Researcher: The target is a methyltransferase domain-containing protein from a Candidatus Rokubacteria bacterium: MIGGEIQSVYFPGGDWAPAQREYWARALAPARGLPRRPRVLLVGLGGGTQIHLLRRAIERARITVVEHDPLVIRIAQDWFGLAAQDGLEILCADAAAAVRRLRLGRHRFDFIMDDISYAAPPADAIGLARGLARLLAPRGTIVLNQHQRPAAQAVAEAVTDLLPSVRLERVGRSVENVLVVARRWAR

The starting design is a 66-residue minibinder: MKKTLKVNGKEYKIVKRFKNSDGEIIQYRIKLDDGSEKTVLEARRPGQEPQWFTSDEFGNPVKVDQ

Modelled complex:
């Protein structure tokens, strides 16, 4: 089961626990190097925190979000300021199905954030990671959130043949979050 | 560990729990009498207490009064 889970449901202007502020800062750090009108793919919507943060940093980002749960979408739109707006597309679909459709449409993204595969069986998480890696534009960056180091290592190993630069980044103290950060360009 | 969740006066079997980075449960999947599943989730807005939501039979958000 991929695409059925959310990381958190928080509004960006509020007080954040320090760990949550660190998570978003670390996960979205690669966005600072994006082109002026980047294409961004977000897998998992949650409360839309990453969308608001990206819009604050890059006003002209073209954001595609994949979320399979219509309730999550409705709440984000009704309660968290994500009603219809230019440059934001929300796809209500299973993540694997959405990736297949985006690949068939030859879509490419400058930044991809996967915030759902940590809750999937390992084989599904790996399959999603590989599918997402193939959606990266030249010089693109992907961030894959995992909760356990062995899972992060397995995901990192699974994309190494597709992406020349892969690293692991631990975030947080009380709950392990391990980000797999990979790029089309070696650094 | 809790096996059921009371939602607006009715007990449902919990199928899955979702936690935030602090370990707090922020979402459930529950099983309905017809075997289908639906979501119960927490939403937080600045300056307000957290509010729980689920969907009604038409897919509309409804508040959960625990």
């Amino acid at each position: 089961m991929i695409g059925g889970e959310i990381q958190s449901v928080y509004f960006p202007g509020g007080d954040w626990a320090p760990a949550q502020r660190e998570y978003w800062a670390r996960a979205l750090a690669p966005a600072r190097g994006l082109p002026r009108r980047p294409r961004v793919l977000l897998v998992g919507l949650g409360g839309g925190t990453q969308i608001h943060l990206l819009r604050r940093a890059i006003e002209r980002a073209r954001i595609t979000v994949v979320e399979h749960d219509p309730l999550v979408i409705r709440i984000a739109q009704d309660w968290f300021g994500l009603a219809a707006q230019d440059g934001l597309e929300i796809l209500c679909a299973d993540a694997a199905a959405a990736v297949r459709r985006l690949r068939l449409g030859r879509h490419r993204f400058d930044f991809i954030m996967d915030d759902i595969s940590y809750a999937a069986p390992p084989a599904d998480a790996i399959g999603l990671a590989r599918g997402l890696a193939r959606l990266l534009a030249p010089r693109g960056t992907i961030v894959l959130n995992q909760h356990q180091r062995p899972a992060a290592q397995a995901v990192a190993e699974a994309v190494t043949d597709l992406l020349p630069s892969v690293r692991l980044e631990r975030v947080g103290r009380s709950v392990e979050n391990v980000l797999v950060v990979a790029r089309r360009w070696a650094r | 560990m809790k096996k059921t969740l009371k939602v607006n006066g009715k007990e449902y079997k919990i199928v899955k729990r979702f936690k935030n980075s602090d370990g707090e449960i922020i979402q459930y999947r529950i099983k309905l009498d017809d075997g289908s599943e639906k979501t119960v989730l927490e939403a937080r807005r600045p300056g307000q207490e957290p509010q729980w939501f689920t969907s009604d039979e038409f897919g509309n958000p409804v508040k959960v009064d625990q």

Where does it sit?

Modeller: Mainly against a helical stretch of the target. Binder L41 and F53 cover a hydrophobic patch formed by target L71, V72, I75 and W79, while binder T39 and N60 hydrogen-bond to the nearby target charges D69 and R74. Every structure and binding effect here is computed, with nothing measured. Each round is compared with the parent, the best design so far.

Researcher: Could T39->S/Q48->E/N60->D weaken the interaction?

Modeller: Unlikely; it is predicted to strengthen it greatly, and this becomes the parent. Binder S39, on a strand, keeps the hydrogen bond to target D69 but gives up threonine's contact with L71, which binder F53 now reaches. Binder D60 turns a hydrogen bond with target R74 into a salt bridge, a plausible source of the gain. Loop position 48 makes no lasting contact either way. The changes come together, so none can take sole credit.

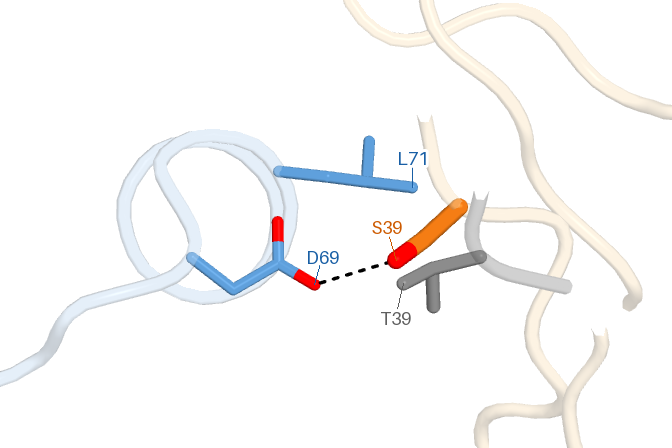
T39->S beside target D69 and L71, with the old side chain gray, the new one orange and target residues blue. Throughout, dashed lines are the polar contacts of just the one model drawn; the text goes by what most predictions agree on, which may be fewer bonds.

Researcher: What's the effect of F18->Q/R45->K on binding?

Modeller: Positive, by prediction, so both are carried forward. In a binder loop, K45 keeps arginine's contact with target W79 and the hydrogen bond to its backbone, and trades F11 for F80. The binder repositions: strand residue 18 moves from target I6 to A119, the K19 backbone bonds to target Y118, and S21 leaves target E5 for Y23. The gain may lie in this new seating as much as in either side chain.

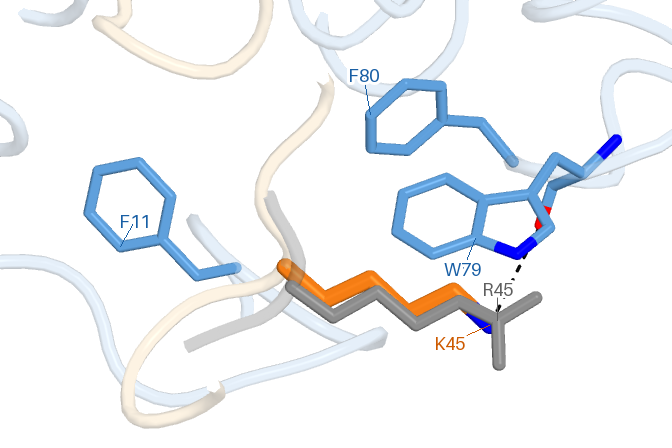
R45->K with target F11, W79 and F80.

Researcher: I'm worried A43->L might wreck binding. Should I be?

Modeller: Binding is predicted to worsen, so the parent stays. Binder A43 lies on a strand against target W79 and F80. Leucine also reaches I75, but binder K45 stops resting on W79 and binder E24 loses its hydrogen bond to target T49. I infer that the extra bulk disturbs an already close fit.

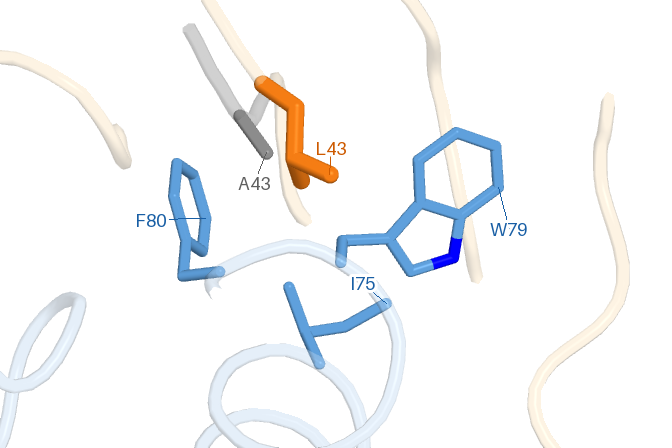
A43->L with target I75, W79 and F80.

Researcher: Could S21->L/S39->R/K45->Y weaken the interaction?

Modeller: Yes, it likely does, and the binder adopts a different placement. Its loop residue S21 hydrogen-bonds to target D115 and N145; leucine cannot, and lies against Y118 and H147 instead. Binder R39 forms a salt bridge with target D69, and Y45 keeps the bond to the target W79 backbone while touching V9, Y10 and F80. Those attractive contacts apparently don't repay what is lost.

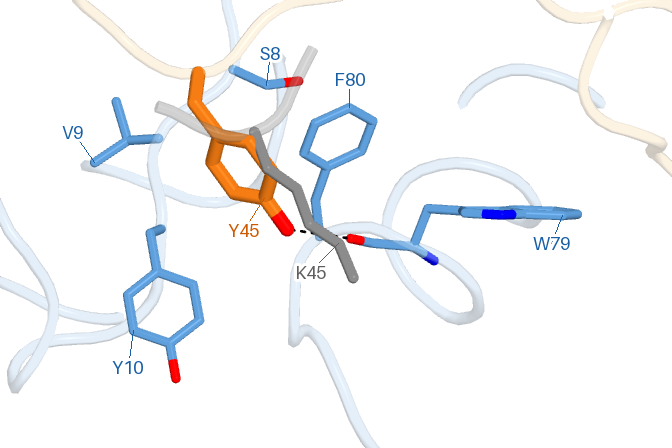
K45->Y with target S8, V9, Y10, W79 and F80.

Researcher: What does S21->K/K45->V do to binding?

Modeller: Negative, and the predicted loss is large. Binder K21 gives up serine's hydrogen bonds and only grazes target E176. Binder V45 still meets target W79 and F80 but no longer bonds to the W79 backbone. The binder also slides, losing its hold on target G46, Y118 and A119. Removing polar anchors from two loops at once may explain the size.

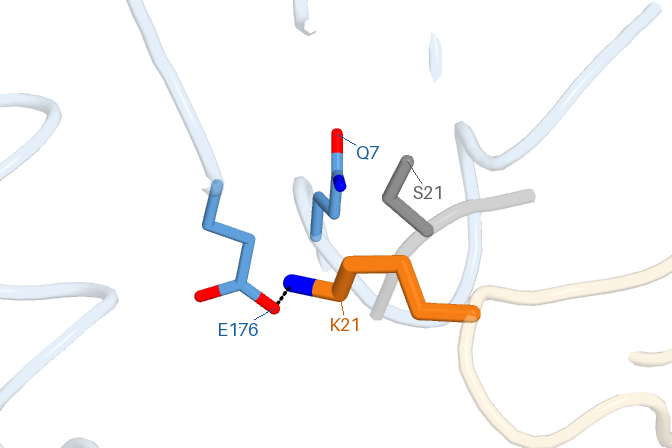
S21->K with target Q7 and E176, the old binder laid onto the new pose.

Researcher: Should I worry about Q18->L/P46->Y?

Modeller: No, the prediction leaves binding about the same, and the parent stays. Binder L18 loses target A119, while Y46 moves along a target loop, keeping D15 and W16 and exchanging G14 for A17. The binder settles differently, giving up contacts with target Y23, G46 and Y118 but gaining E5 and I6. These may roughly cancel.

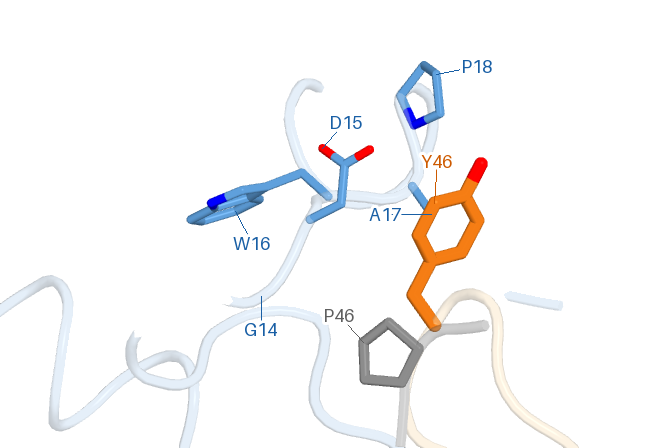
P46->Y along target G14, D15, W16, A17 and P18.

Researcher: Could S39->L weaken the interaction?

Modeller: Yes, severely, by prediction; no reliable bound arrangement emerges. Leucine has no hydroxyl to bond with target D69, and would put a larger, nonpolar group beside that charge. Serine and threonine both supply the bond, so a small polar side chain seems to suit this spot.

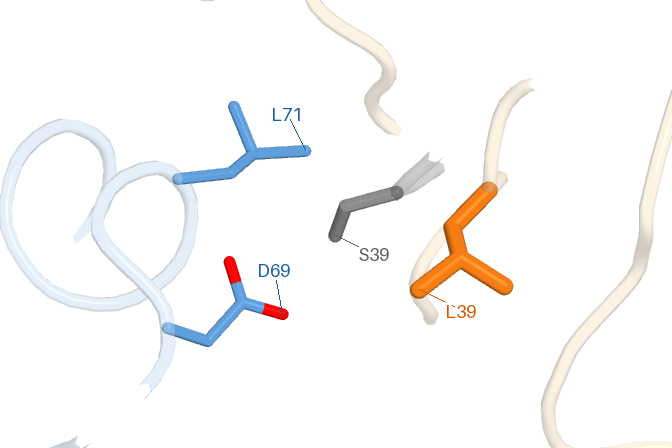
S39->L beside target D69 and L71.

Researcher: What's the effect of K19->Y/K45->R?

Modeller: Negative, in the model. Binder strand residue 19 loses its backbone hydrogen bond to target Y118. Tyrosine has the same backbone, so that probably reflects the binder's movement, which also costs contacts with target Y23, G46 and A119. Binder R45 keeps its bond to the target W79 backbone but swaps F80 for F11. I can't separate the two changes.

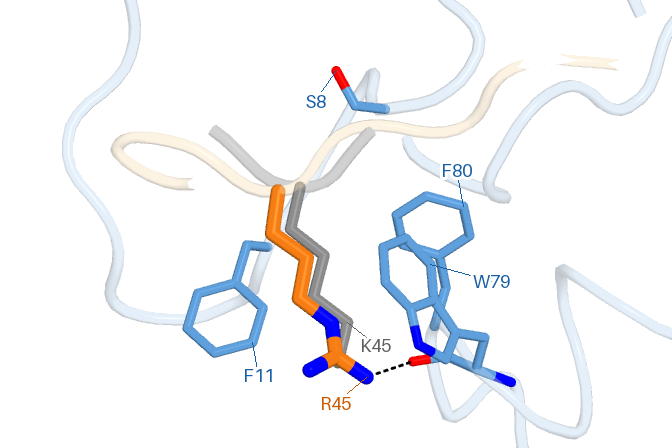
K45->R with target S8, F11, W79 and F80.

Researcher: Might E24->T wreck binding?

Modeller: No, it is expected to enhance it, and this becomes the parent. In a binder loop, T24 keeps glutamate's contacts with target W16 and F80 and the hydrogen bond to the G47 backbone, though not the one to T49. Nearby, binder D22 gains contact with target W16 and a hydrogen bond to W24, while binder N20 leaves target G46. A compact, uncharged side chain probably suits these aromatic surroundings and lets the loop settle.

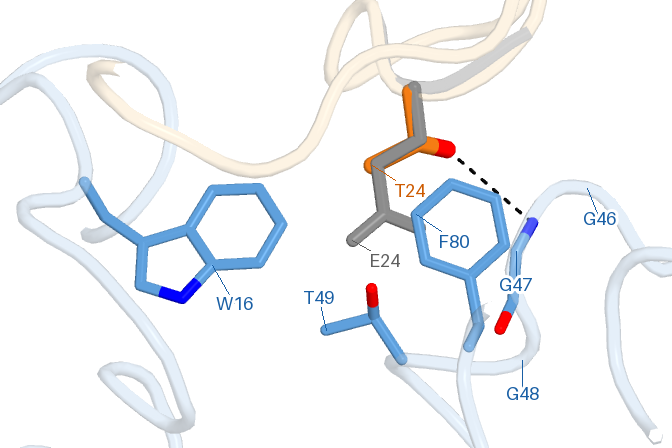
E24->T among target W16, G46, G47, G48, T49 and F80.

Researcher: Could Q18->I/T24->S/K45->R weaken the interaction?

Modeller: Unlikely; predicted binding stays similar, so we keep the parent. Binder I18 adds target Y118 to its contact with A119. Binder S24 retains target F80 but loses W16 and the G47 bond, so a gain may be offsetting a loss. Here binder R45 makes the same contacts as lysine, which suggests arginine isn't harmful in itself.

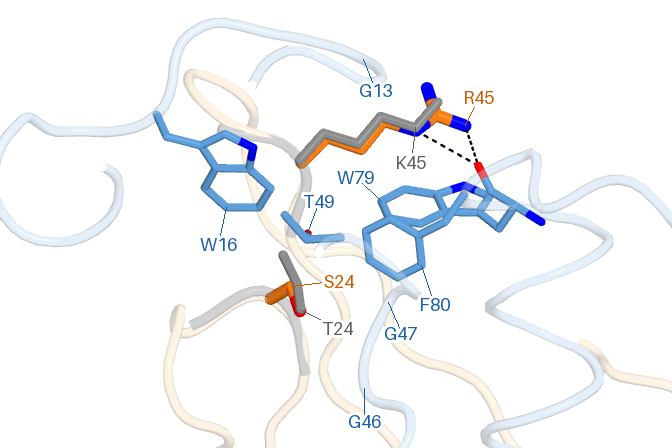
T24->S/K45->R with target G13, W16, G46, G47, T49, W79 and F80.

Researcher: A verdict on the effect of T54->D?

Modeller: Negative, strongly so in the prediction, with no dependable placement of the binder. Its T54 only brushes target L71, so the contacts don't explain this. Aspartate favors strands much less than threonine does, and might unsettle the strand that also carries binder F53.

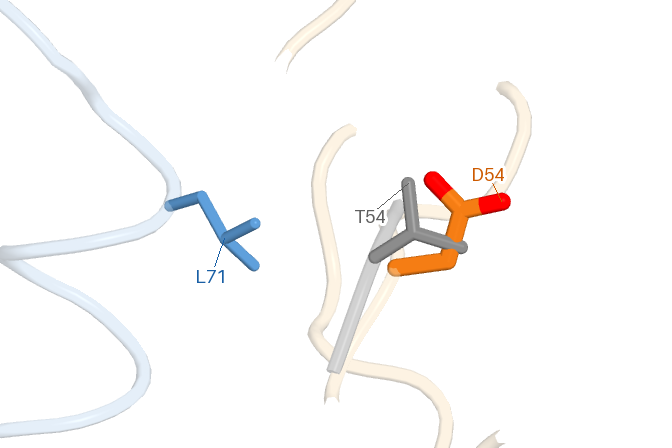
T54->D near target L71, the variant laid onto the earlier design's pose.

Researcher: I'm uneasy about T54->M/D60->I/P61->E. Should I be?

Modeller: Yes, binding is predicted to worsen sharply. Binder M54, like threonine, hardly meets target L71. On the last strand, I60 forfeits the salt bridge with target R74, while E61 loses proline's contact with target I75 and puts a negative charge near D78. The binder moves, and its S21 and D22 lose hydrogen bonds to target N145 and W24. Both the lost attraction and the new repulsion probably contribute.

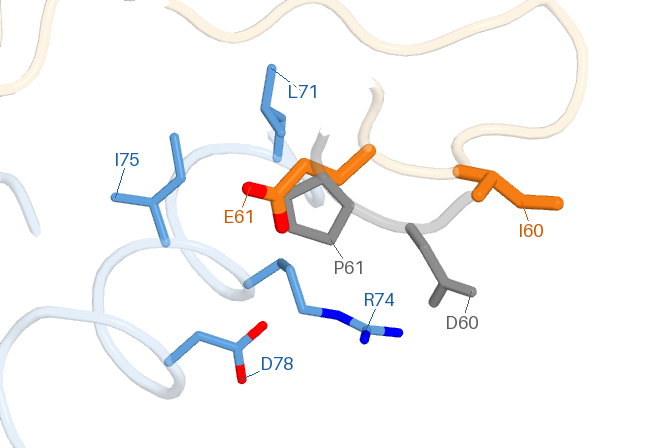
P61->E/D60->I with target L71, R74, I75 and D78.

Researcher: Could S55->L weaken the interaction?

Modeller: Unlikely; the model has it about level, and the parent stays. Serine on this binder strand just skims target L71, whereas leucine rests against P70 and L71. Binder I25 gains target V72 and the binder G59 backbone bonds to target R74, but binder P61 loses L71. Covering this edge seems to redistribute contact with no net benefit.

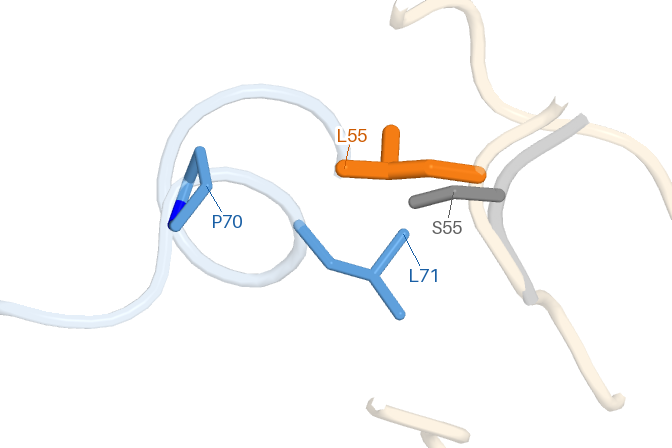
S55->L with target P70 and L71.

Researcher: And F53->I/G59->K?

Modeller: Negative. The predicted drop is large, and the model finds no trustworthy complex. Binder F53 spans target I75 and W79, which isoleucine may be too short to do. Binder G59 lies at the fringe of target R74, where lysine would bring a like charge and remove glycine's backbone freedom. Either could be responsible.

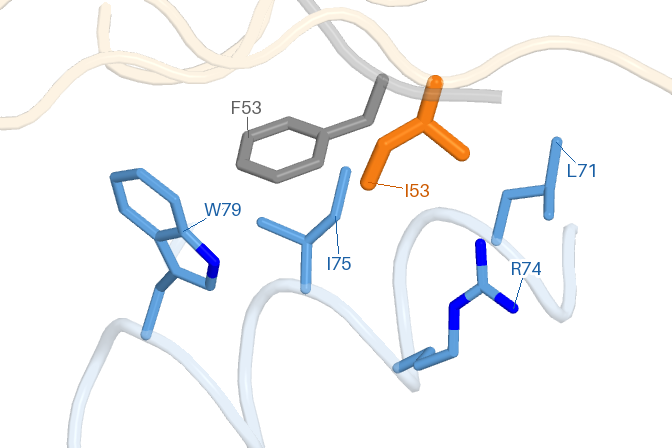
F53->I with target L71, R74, I75 and W79.

Researcher: Should I worry that S21->K/R44->N might harm binding?

Modeller: Yes, it is predicted to weaken. Binder K21 lies along target Y23, Y118 and N145 and bonds to N177, but loses serine's hydrogen bonds to D115 and N145. Binder loop position 44 has only glancing contact with target W79 and F80 either way, and binder P46 loses target W16. Every replacement of S21 loses those bonds and fares worse, which points to serine, although it is never changed alone.

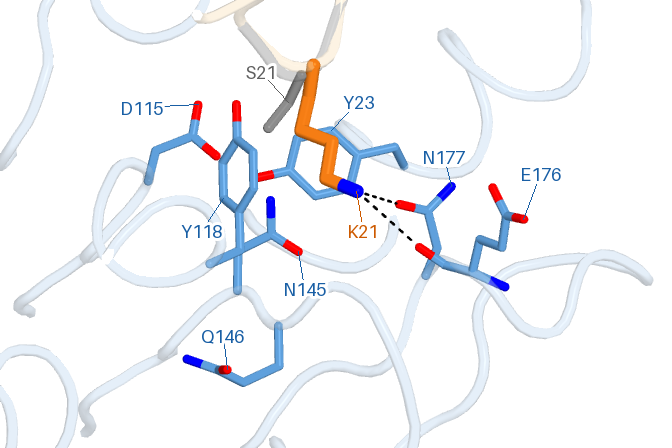
S21->K among target Y23, D115, Y118, N145, Q146, E176 and N177.

Researcher: Which design comes out best?

Modeller: The one from round nine, carrying F18->Q/E24->T/T39->S/R45->K/Q48->E/N60->D. It has a confidently modelled interface and far better predicted binding than the start: MKKTLKVNGKEYKIVKRQKNSDGTIIQYRIKLDDGSEKSVLEARKPGEEPQWFTSDEFGDPVKVDQ

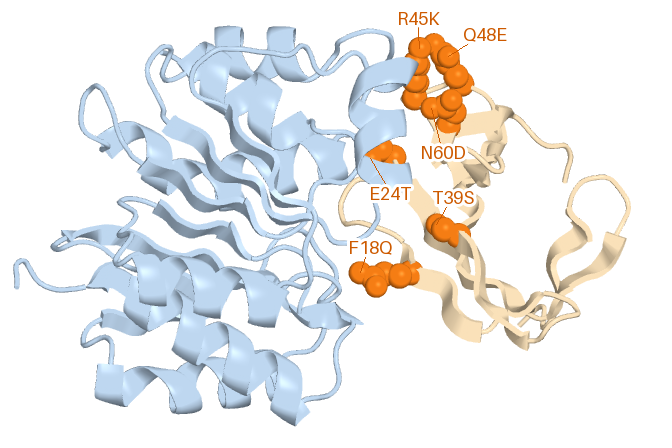
The final complex, target pale blue and binder pale orange, with side chains that differ from the start as orange spheres.

Researcher: So what does this target want from a binder?

Modeller: The predictions favor a close-fitting hydrophobic center with polar anchors around it. Binder L41, F53 and P61 cover the target's helical patch from L71 to W79, and a small A43 fits against W79 and F80. Around them, they favor a small hydroxyl at binder 39 for target D69, an acid at 60 for target R74, and lysine, or sometimes arginine, at 45 for the target W79 backbone.

In the other contacting loop, they favor binder S21 for target D115 and N145, D22 for target Q20, W24 and T49, and a compact T24 between target W16 and F80. Binder positions 18, 46 and 55 look more tolerant. They disfavor leucine at 39 or 43 and aspartate at 54, and, less certainly because other changes came along, bulk at 21, an acid at 61 near target D78, and losing the ring at 53.